A minibinder against gamma-glutamylcyclotransferase

The starting design was a 76-residue minibinder that laid two helices across a surface made mostly of loops on a gamma-glutamylcyclotransferase from Pseudomonadota. All structures and binding outcomes here were computed, and none was checked by experiment.

Starting design: GNSNLTPAERRHTRHIIRIAEVNLRETQAAMRETKREYRENPGDRGLRAFLRRKMRAIRRYAQEVLDSLRELRSYL

Target: MLCFSYGSNMSQRRVQARVPSARFVAVAELPAHRLCFHKSAGDGSAKCDAEETGNPDDRVIGVVYEIADAEKPDLDRHEALGFGYDEKQVTLRTGKGKLQAGMYYATRINKALKPFHWYKDHVLIGARENGLPAEYIAQIEAVEAIDDPRPERHGRELSVYSDSQATR

Backbone model:
């Protein structure tokens, strides 16, 4: 099945650590939606949402992965499907035409929250890794992030991008 | 607590704890509401299957919040 990743699962390395069957299909654009960091997470931080705005000038850019149907429950667990995120089918624009995929969207929103730095780093690394437009990446870079009070968590989260744990 | 935290770091940790405490109360309220809906609809097999899945998701989320609170409080 096809899944549209627009947040921390845009990096192939991160999504494959969670869902080993994940295979890159395309960079894709979702019209009439805006990327927001306002989904309430259990750790007191914000995570990504693709907020449906209805404005044709708004878009979310992300990555379509194909995953084995048998691994969808594993992805659902990582995305906390059923409480805080729900799923829908969307029509995406790609360089090769239109594509249908599932995506997660936030159902628990708190606009006062900020993402942790390591979470924002996952999103930035995925965006850069997949060659998203410079102006889109600059908008993500401008998002205010906060320190995770768990210092080991920052290094552990980013270790998927490094061969050496000693640098974190 | 962790004596290496600056006053600003302690304030930040307390702020995150307060957020998590509100989130826990809301999550527990959502569980109570979900359990009530389950009890009130004994003949609706489709709804009950959905509500059981929702209760599992709420439990997992609540555990994440509780684990966060335990660890955050240990730094103070």
């Amino acid at each position: 099945m096809l899944c549209f990743s627009y947040g921390s699962n845009m990096s192939q390395r991160r999504v494959q650590a969670r869902v080993p069957s994940a295979r890159f299909v395309a960079v894709a654009e979702l019209p009439a939606h805006r990327l927001c960091f306002h989904k309430s997470a259990g750790d007191g931080s914000a995570k990504c949402d693709a907020e449906e705005t209805g404005n044709p000038d708004d878009r979310v850019i992300g990555v379509v992965y194909e995953i084995a149907d048998a691994e969808k429950p594993d992805l659902d667990r990582h995305e906390a499907l059923g409480f805080g995120y729900d799923e829908k089918q969307v029509t995406l624009r790609t360089g090769k035409g239109k594509l249908q995929a599932g995506m997660y969207y936030a159902t628990r929103i708190n606009k006062a929250l900020k993402p942790f730095h390591w979470y924002k780093d996952h999103v930035l690394i995925g965006a850069r890794e997949n060659g998203l437009p410079a102006e889109y990446i600059a908008q993500i870079e401008a998002v205010e992030a906060i320190d995770d009070p768990r210092p080991e968590r920052h290094g552990r989260e980013l270790s998927v991008y490094s061969d050496s744990q000693a640098t974190r | 607590g962790n004596s290496n935290l600056t006053p600003a770091e302690r304030r930040h940790t307390r702020h995150i704890i307060r957020i998590a405490e509100v989130n826990l109360r809301e999550t527990q309220a959502a569980m109570r509401e979900t359990k009530r809906e389950y009890r009130e609809n004994p003949g609706d097999r489709g709804l009950r299957a959905f509500l059981r899945r929702k209760m599992r998701a709420i439990r997992r989320y609540a555990q994440e919040v509780l684990d966060s609170l335990r660890e955050l409080r240990s730094y103070l």

At one end of the interface, binder T27, A30, A57 and I58 gathered around target G82 and F83. In the middle, binder N23 and Y61 hydrogen-bonded to the backbone of the target's S40 to G42 stretch, and binder E26 paired with target R108. At the other end, binder H12, T13 and I16 from the first helix and S68, E71, L72 and Y75 from the second met the target's I146 to P151 segment.

Round 1. S68Y and E71F replaced two second-helix residues that held target R150, the serine by a hydrogen bond and the glutamate by packing and a salt bridge. Once this pair was introduced, the binder was predicted to hold the target more loosely, and the starting design remained the current lead. Y68 lay against target D43 and G44 and F71 against P149, while binder H12 and I19 lost contacts. Giving up both polar links to R150 probably hurt, though neither mutation was tested alone.

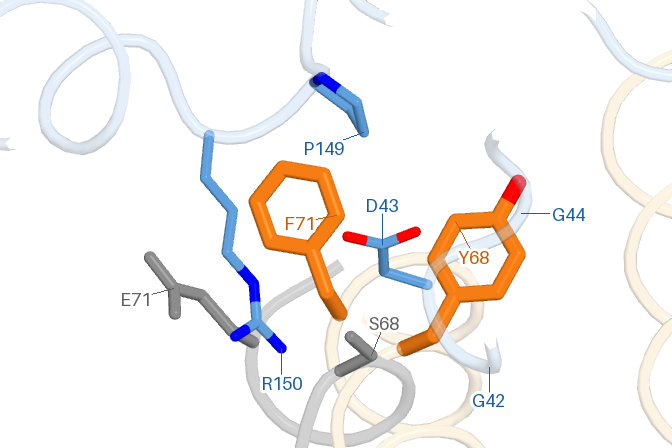
S68Y and E71F near target D43, G44, P149 and R150, with old side chains gray, new ones orange and target residues blue. Here and below, any dashes link polar atoms that lie close in one sampled model; some don't hold up in repeat predictions, and the text doesn't count them.

Round 2. I16Q put an amide in place of a first-helix isoleucine that rested on target P149. With I16Q included, predicted binding tracked the current lead closely, and the mutation was not kept. Glutamine still reached the proline, which may explain the tolerance, although binder I19 lost target G44 and binder N23 lost its bond to the target backbone.

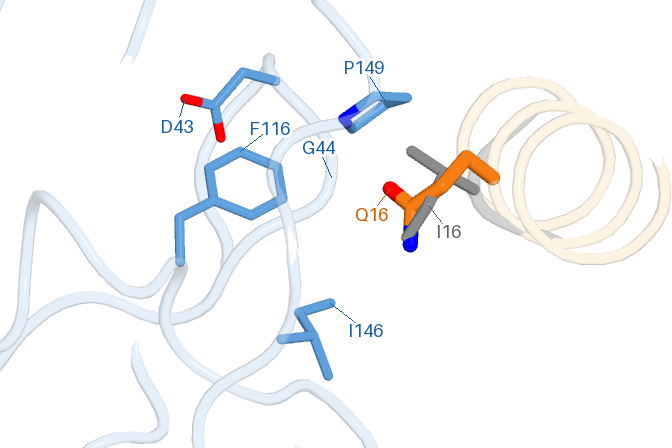
I16Q near target G44, I146 and P149.

Round 3. A57M lengthened a small second-helix side chain that sat against target G82. By the prediction, A57M left the binder binding far less tightly, and it was dropped. No reliable pose emerged. A glycine lets a partner come very close to the backbone, so there may have been little room for more than a methyl group.

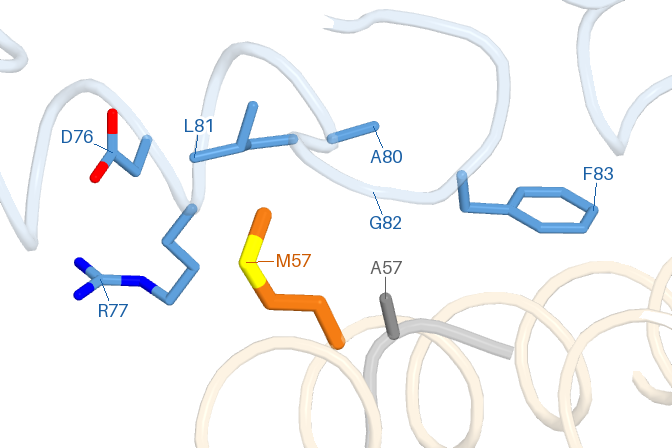
A57M near target R77, L81, G82 and F83.

Round 4. Y75W enlarged the aromatic residue near the binder's C-terminus, which lay on target R150 and P151. The predicted effect was much weaker binding, so the tyrosine stayed. The variant could not be placed with confidence. The broader indole may have fitted poorly against this loop, but there were no contacts to confirm that.

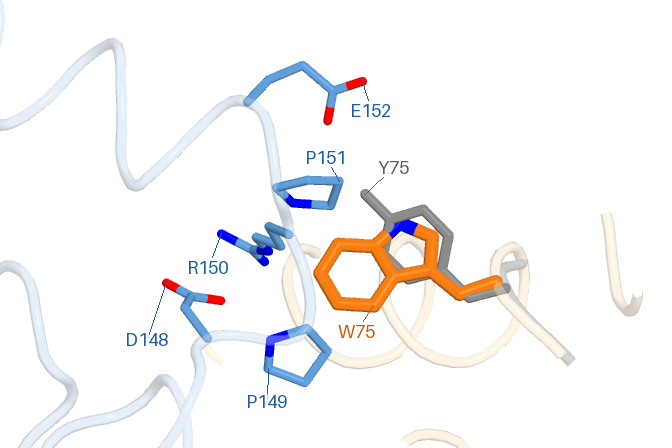
Y75W laid onto the earlier design's pose, near target P149, R150 and P151.

Round 5. A57I and Y75D changed both the alanine against target G82 and the tyrosine against target R150 and P151. For this pair, computed binding was far lower, and neither was carried forward. The model gave no dependable arrangement. Crowding by a branched side chain at position 57 would agree with round 3, but the aspartate could also have contributed.

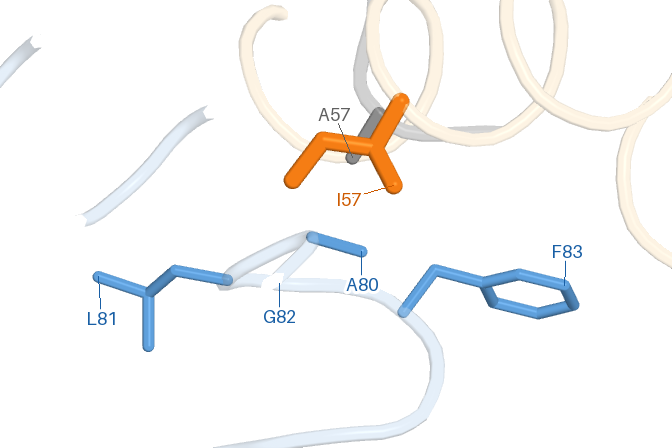
A57I laid onto the earlier design's pose, near target L81, G82 and F83.

Round 6. Y61H put a smaller ring at the center of the interface, where tyrosine had hydrogen-bonded to the backbone of target S40 and G42 and touched A41, G42 and F83. Once Y61H was in place, the binder was predicted to bind more tightly, and this variant became the current lead. H61 kept only the F83 contact. Binder N23 gained a hydrogen bond to target S40, and binder R60 left target R77. The smaller ring perhaps let its neighbors settle better, since its own contacts did not explain the gain.

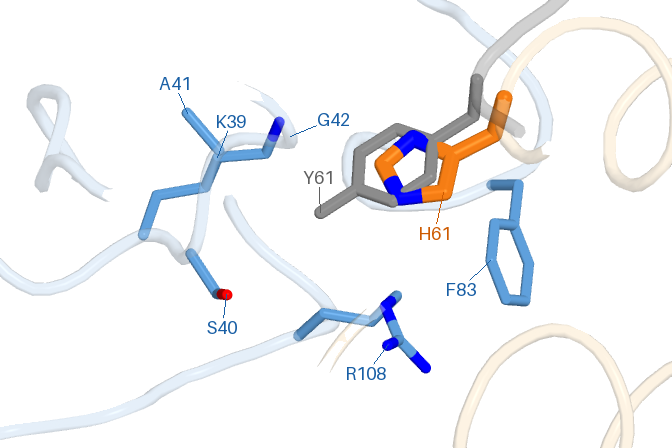
Y61H near target S40, A41, G42 and F83.

Round 7. I19L and A20N altered adjacent first-helix residues, an isoleucine lodged against target G44 and L113 and an alanine that only grazed target G42. With both included, the binder was expected to fall far short of the current lead, and both were discarded. No trustworthy pose was found. The changed branching at 19 or the cost of burying an amide at 20 could have been responsible.

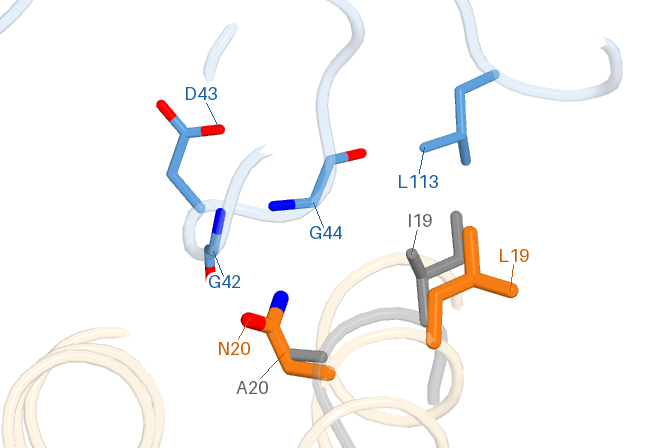
I19L and A20N laid onto the earlier design's pose, near target G42, D43, G44 and L113.

Round 8. S68N and Y75N replaced the serine that hydrogen-bonded to target R150 and the tyrosine that covered R150 and P151. In the model, the pair left the binder binding more tightly, and both joined Y61H in the current lead. N68 touched target D43 and hydrogen-bonded to R150 and R153. N75 merely brushed target P149, which binder H12 now also contacted. An amide reaching both arginines was a plausible source of the gain, but the two mutations were not separated.

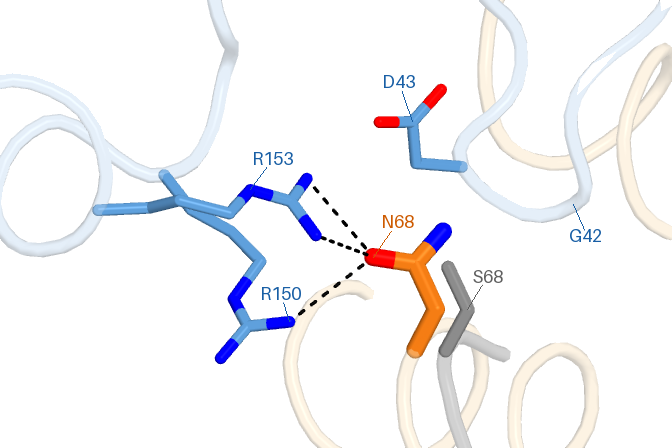
S68N near target G42, D43, R150 and R153.

Round 9. T27W placed a large aromatic side chain where a first-helix threonine had leaned on target F83. The expected effect was that binding became much weaker, and T27 was retained. The prediction did not settle on a pose. Binder A30, I58 and H61 already shared that phenylalanine, so an indole probably overfilled the space around it.

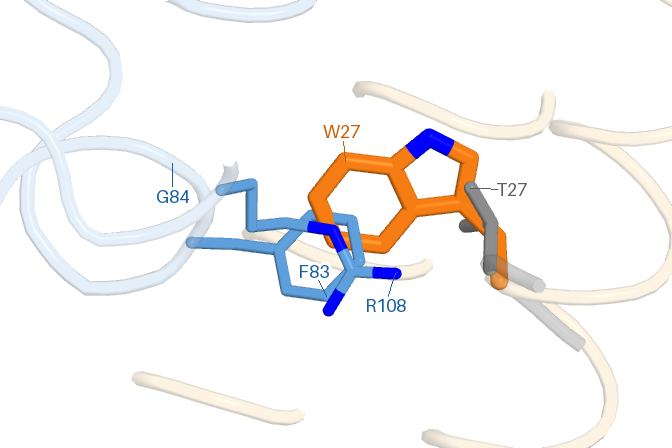
T27W laid onto the earlier design's pose, near target F83, G84 and R108.

Round 10. I16K brought a positive charge to the binder position resting on target P149. For I16K, modelled binding was far lower, and the current lead stood. Its contacts could not be assigned reliably. Because neutral glutamine had been tolerated in the starting design, the charge was the likelier problem, perhaps through partial burial or repulsion from target R150.

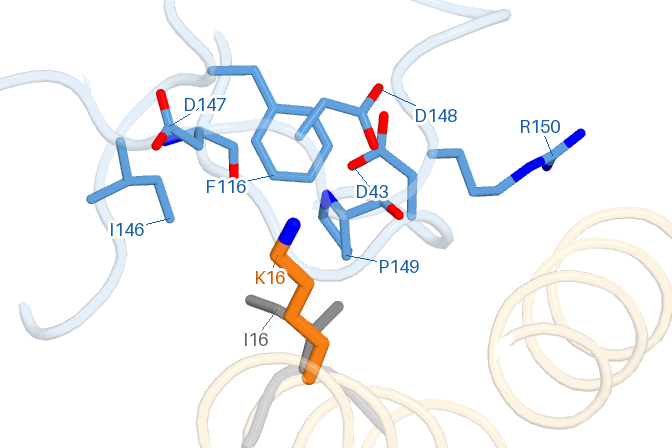
I16K laid onto the earlier design's pose, near target I146, P149 and R150.

Round 11. N23Y replaced the first-helix asparagine that hydrogen-bonded to target S40 and the backbone of A41. Once N23Y was introduced, the binder was predicted to bind far more loosely, and the mutation was rejected. No convincing complex resulted. A rigid phenol ring was probably too bulky for a polar site so close to the target's backbone.

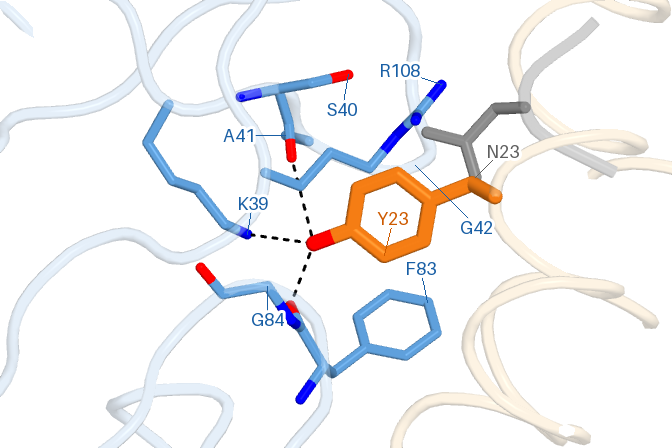
N23Y near target S40, A41, F83 and R108.

Round 12. N23E exchanged the same asparagine, with its bonds to target S40 and A41, for a longer acidic residue. With N23E included, the binder stayed about level with the current lead in predicted binding, and asparagine was kept. E23 preserved the S40 bond, lost the one to A41 and formed a salt bridge with target R108. The gain and loss seem to have offset each other.

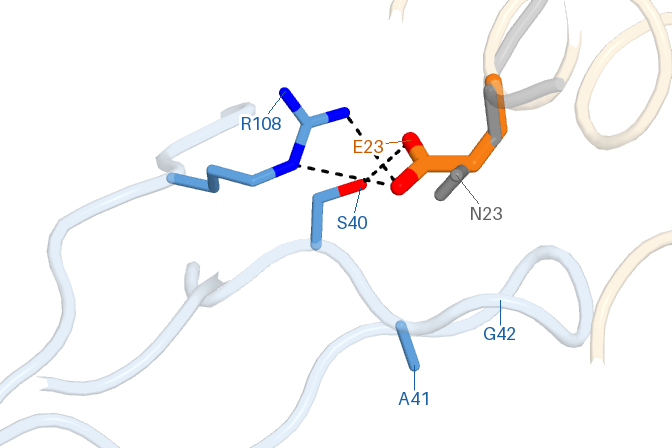
N23E near target S40, A41 and R108.

Round 13. A20L extended the first-helix alanine that had scarcely reached target G42. By the prediction, A20L left the binder binding more tightly, and it was added to the current lead. L20 packed against target D43 and G44, while binder E64 touched target G42 and binder N68 hydrogen-bonded to that glycine's backbone. Leucine probably filled a gap over this stretch and helped seat the second helix.

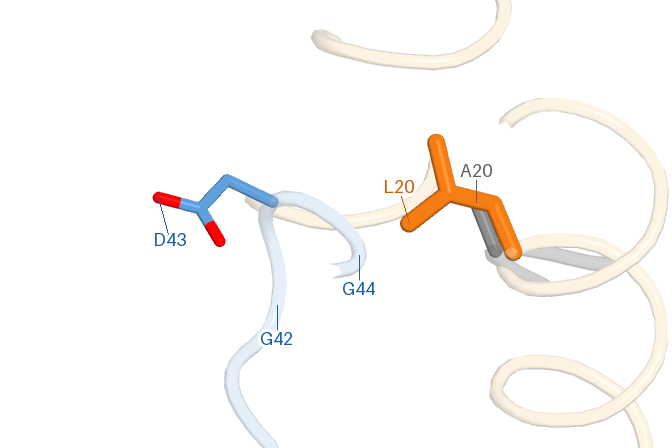
A20L near target G42, D43 and G44.

Round 14. L20H swapped that leucine, lying on target D43 and G44, for an imidazole ring. The computed effect was much weaker binding, so leucine stayed. The binder's placement was too uncertain to interpret. A flat, polar ring may have been unable to match leucine's fit or to find hydrogen-bond partners once shielded from water.

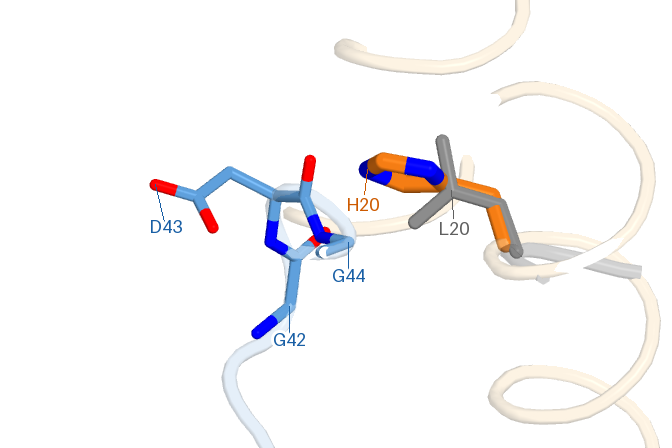
L20H laid onto the earlier design's pose, near target G42, D43 and G44.

Round 15. K54R and I58M changed a second-helix lysine at the fringe of target G82 and an isoleucine against target F83. For this pair, predicted binding was steady, and neither was taken up. R54 only skimmed G82 and F83, and M58 maintained the packing on F83. Each mutation preserved the chemical character of its position, which probably explained why little changed.

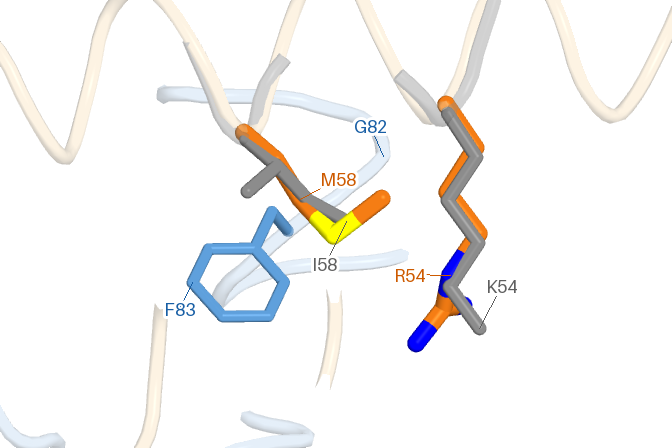
K54R and I58M near target G82 and F83.

Round 16. N23D turned the asparagine bonded to target S40 and A41 into an acid of similar size. Once N23D was in place, the binder was predicted to bind about as before, and the current lead was unchanged. D23 lost both hydrogen bonds but made a salt bridge with target R108, to which binder H61 also hydrogen-bonded. The links to the arginine apparently made up the difference.

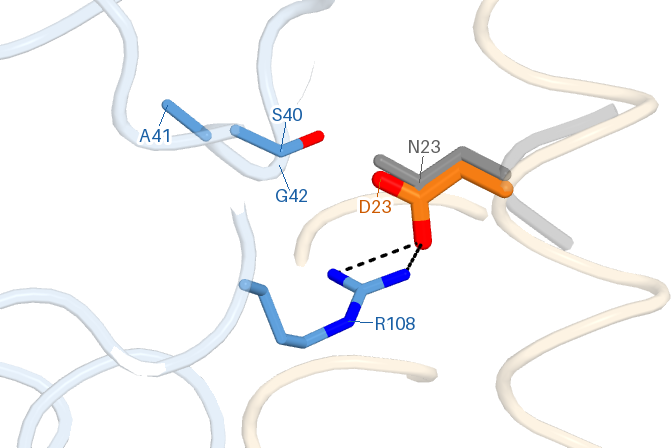
N23D near target S40, A41 and R108.

Round 17. E71D shortened the second-helix glutamate that by now simply lay along target R150. With E71D included, the binder was expected to track the current lead closely, and E71 was retained. D71 still touched R150 and formed a salt bridge with it, but also sat near the negative charge of target E152. Attraction and repulsion may have roughly cancelled.

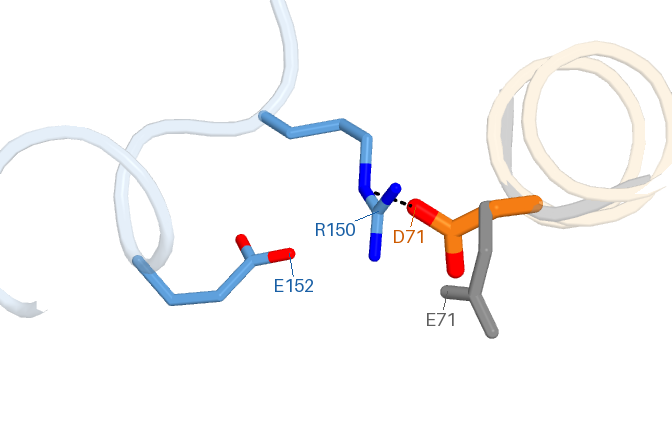
E71D near target R150 and E152.

The best design overall carried A20L, Y61H, S68N and Y75N. It ranked far above the starting design in predicted binding, and its interface was modelled with confidence.

Final design: GNSNLTPAERRHTRHIIRILEVNLRETQAAMRETKREYRENPGDRGLRAFLRRKMRAIRRHAQEVLDNLRELRSNL

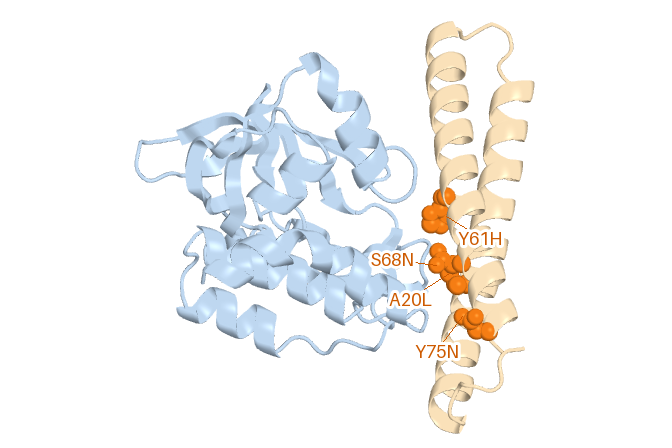
The whole final complex, with the target pale blue, the binder pale orange and the side chains changed by A20L, Y61H, S68N and Y75N as orange spheres.

Over the target's S40 to G44 stretch, the predictions favored aliphatic packing beside a modestly sized polar residue. Binder I19 and L20 supplied the packing, with leucine preferred to alanine and strongly preferred to histidine at 20. Binder position 23 accepted asparagine, aspartate or glutamate, bonding to this stretch or to target R108, but not tyrosine. Around target G82 and F83, the predictions favored compact side chains: alanine at binder position 57, threonine over tryptophan at 27 and histidine over tyrosine at 61, with a hydrophobic residue at 58.

At the other end, the favored design held target I146 and D147 with H12, covered target P149 with I16 and L72, and offered target R150 and R153 an asparagine at 68, with either acid acceptable at 71. The asparagine at 68 was tested only together with another at 75. The predictions argued against lysine at binder position 16, a pair of aromatic rings at 68 and 71, tryptophan at 75, and added bulk at 27 or 57, where the helices already lay close to the target.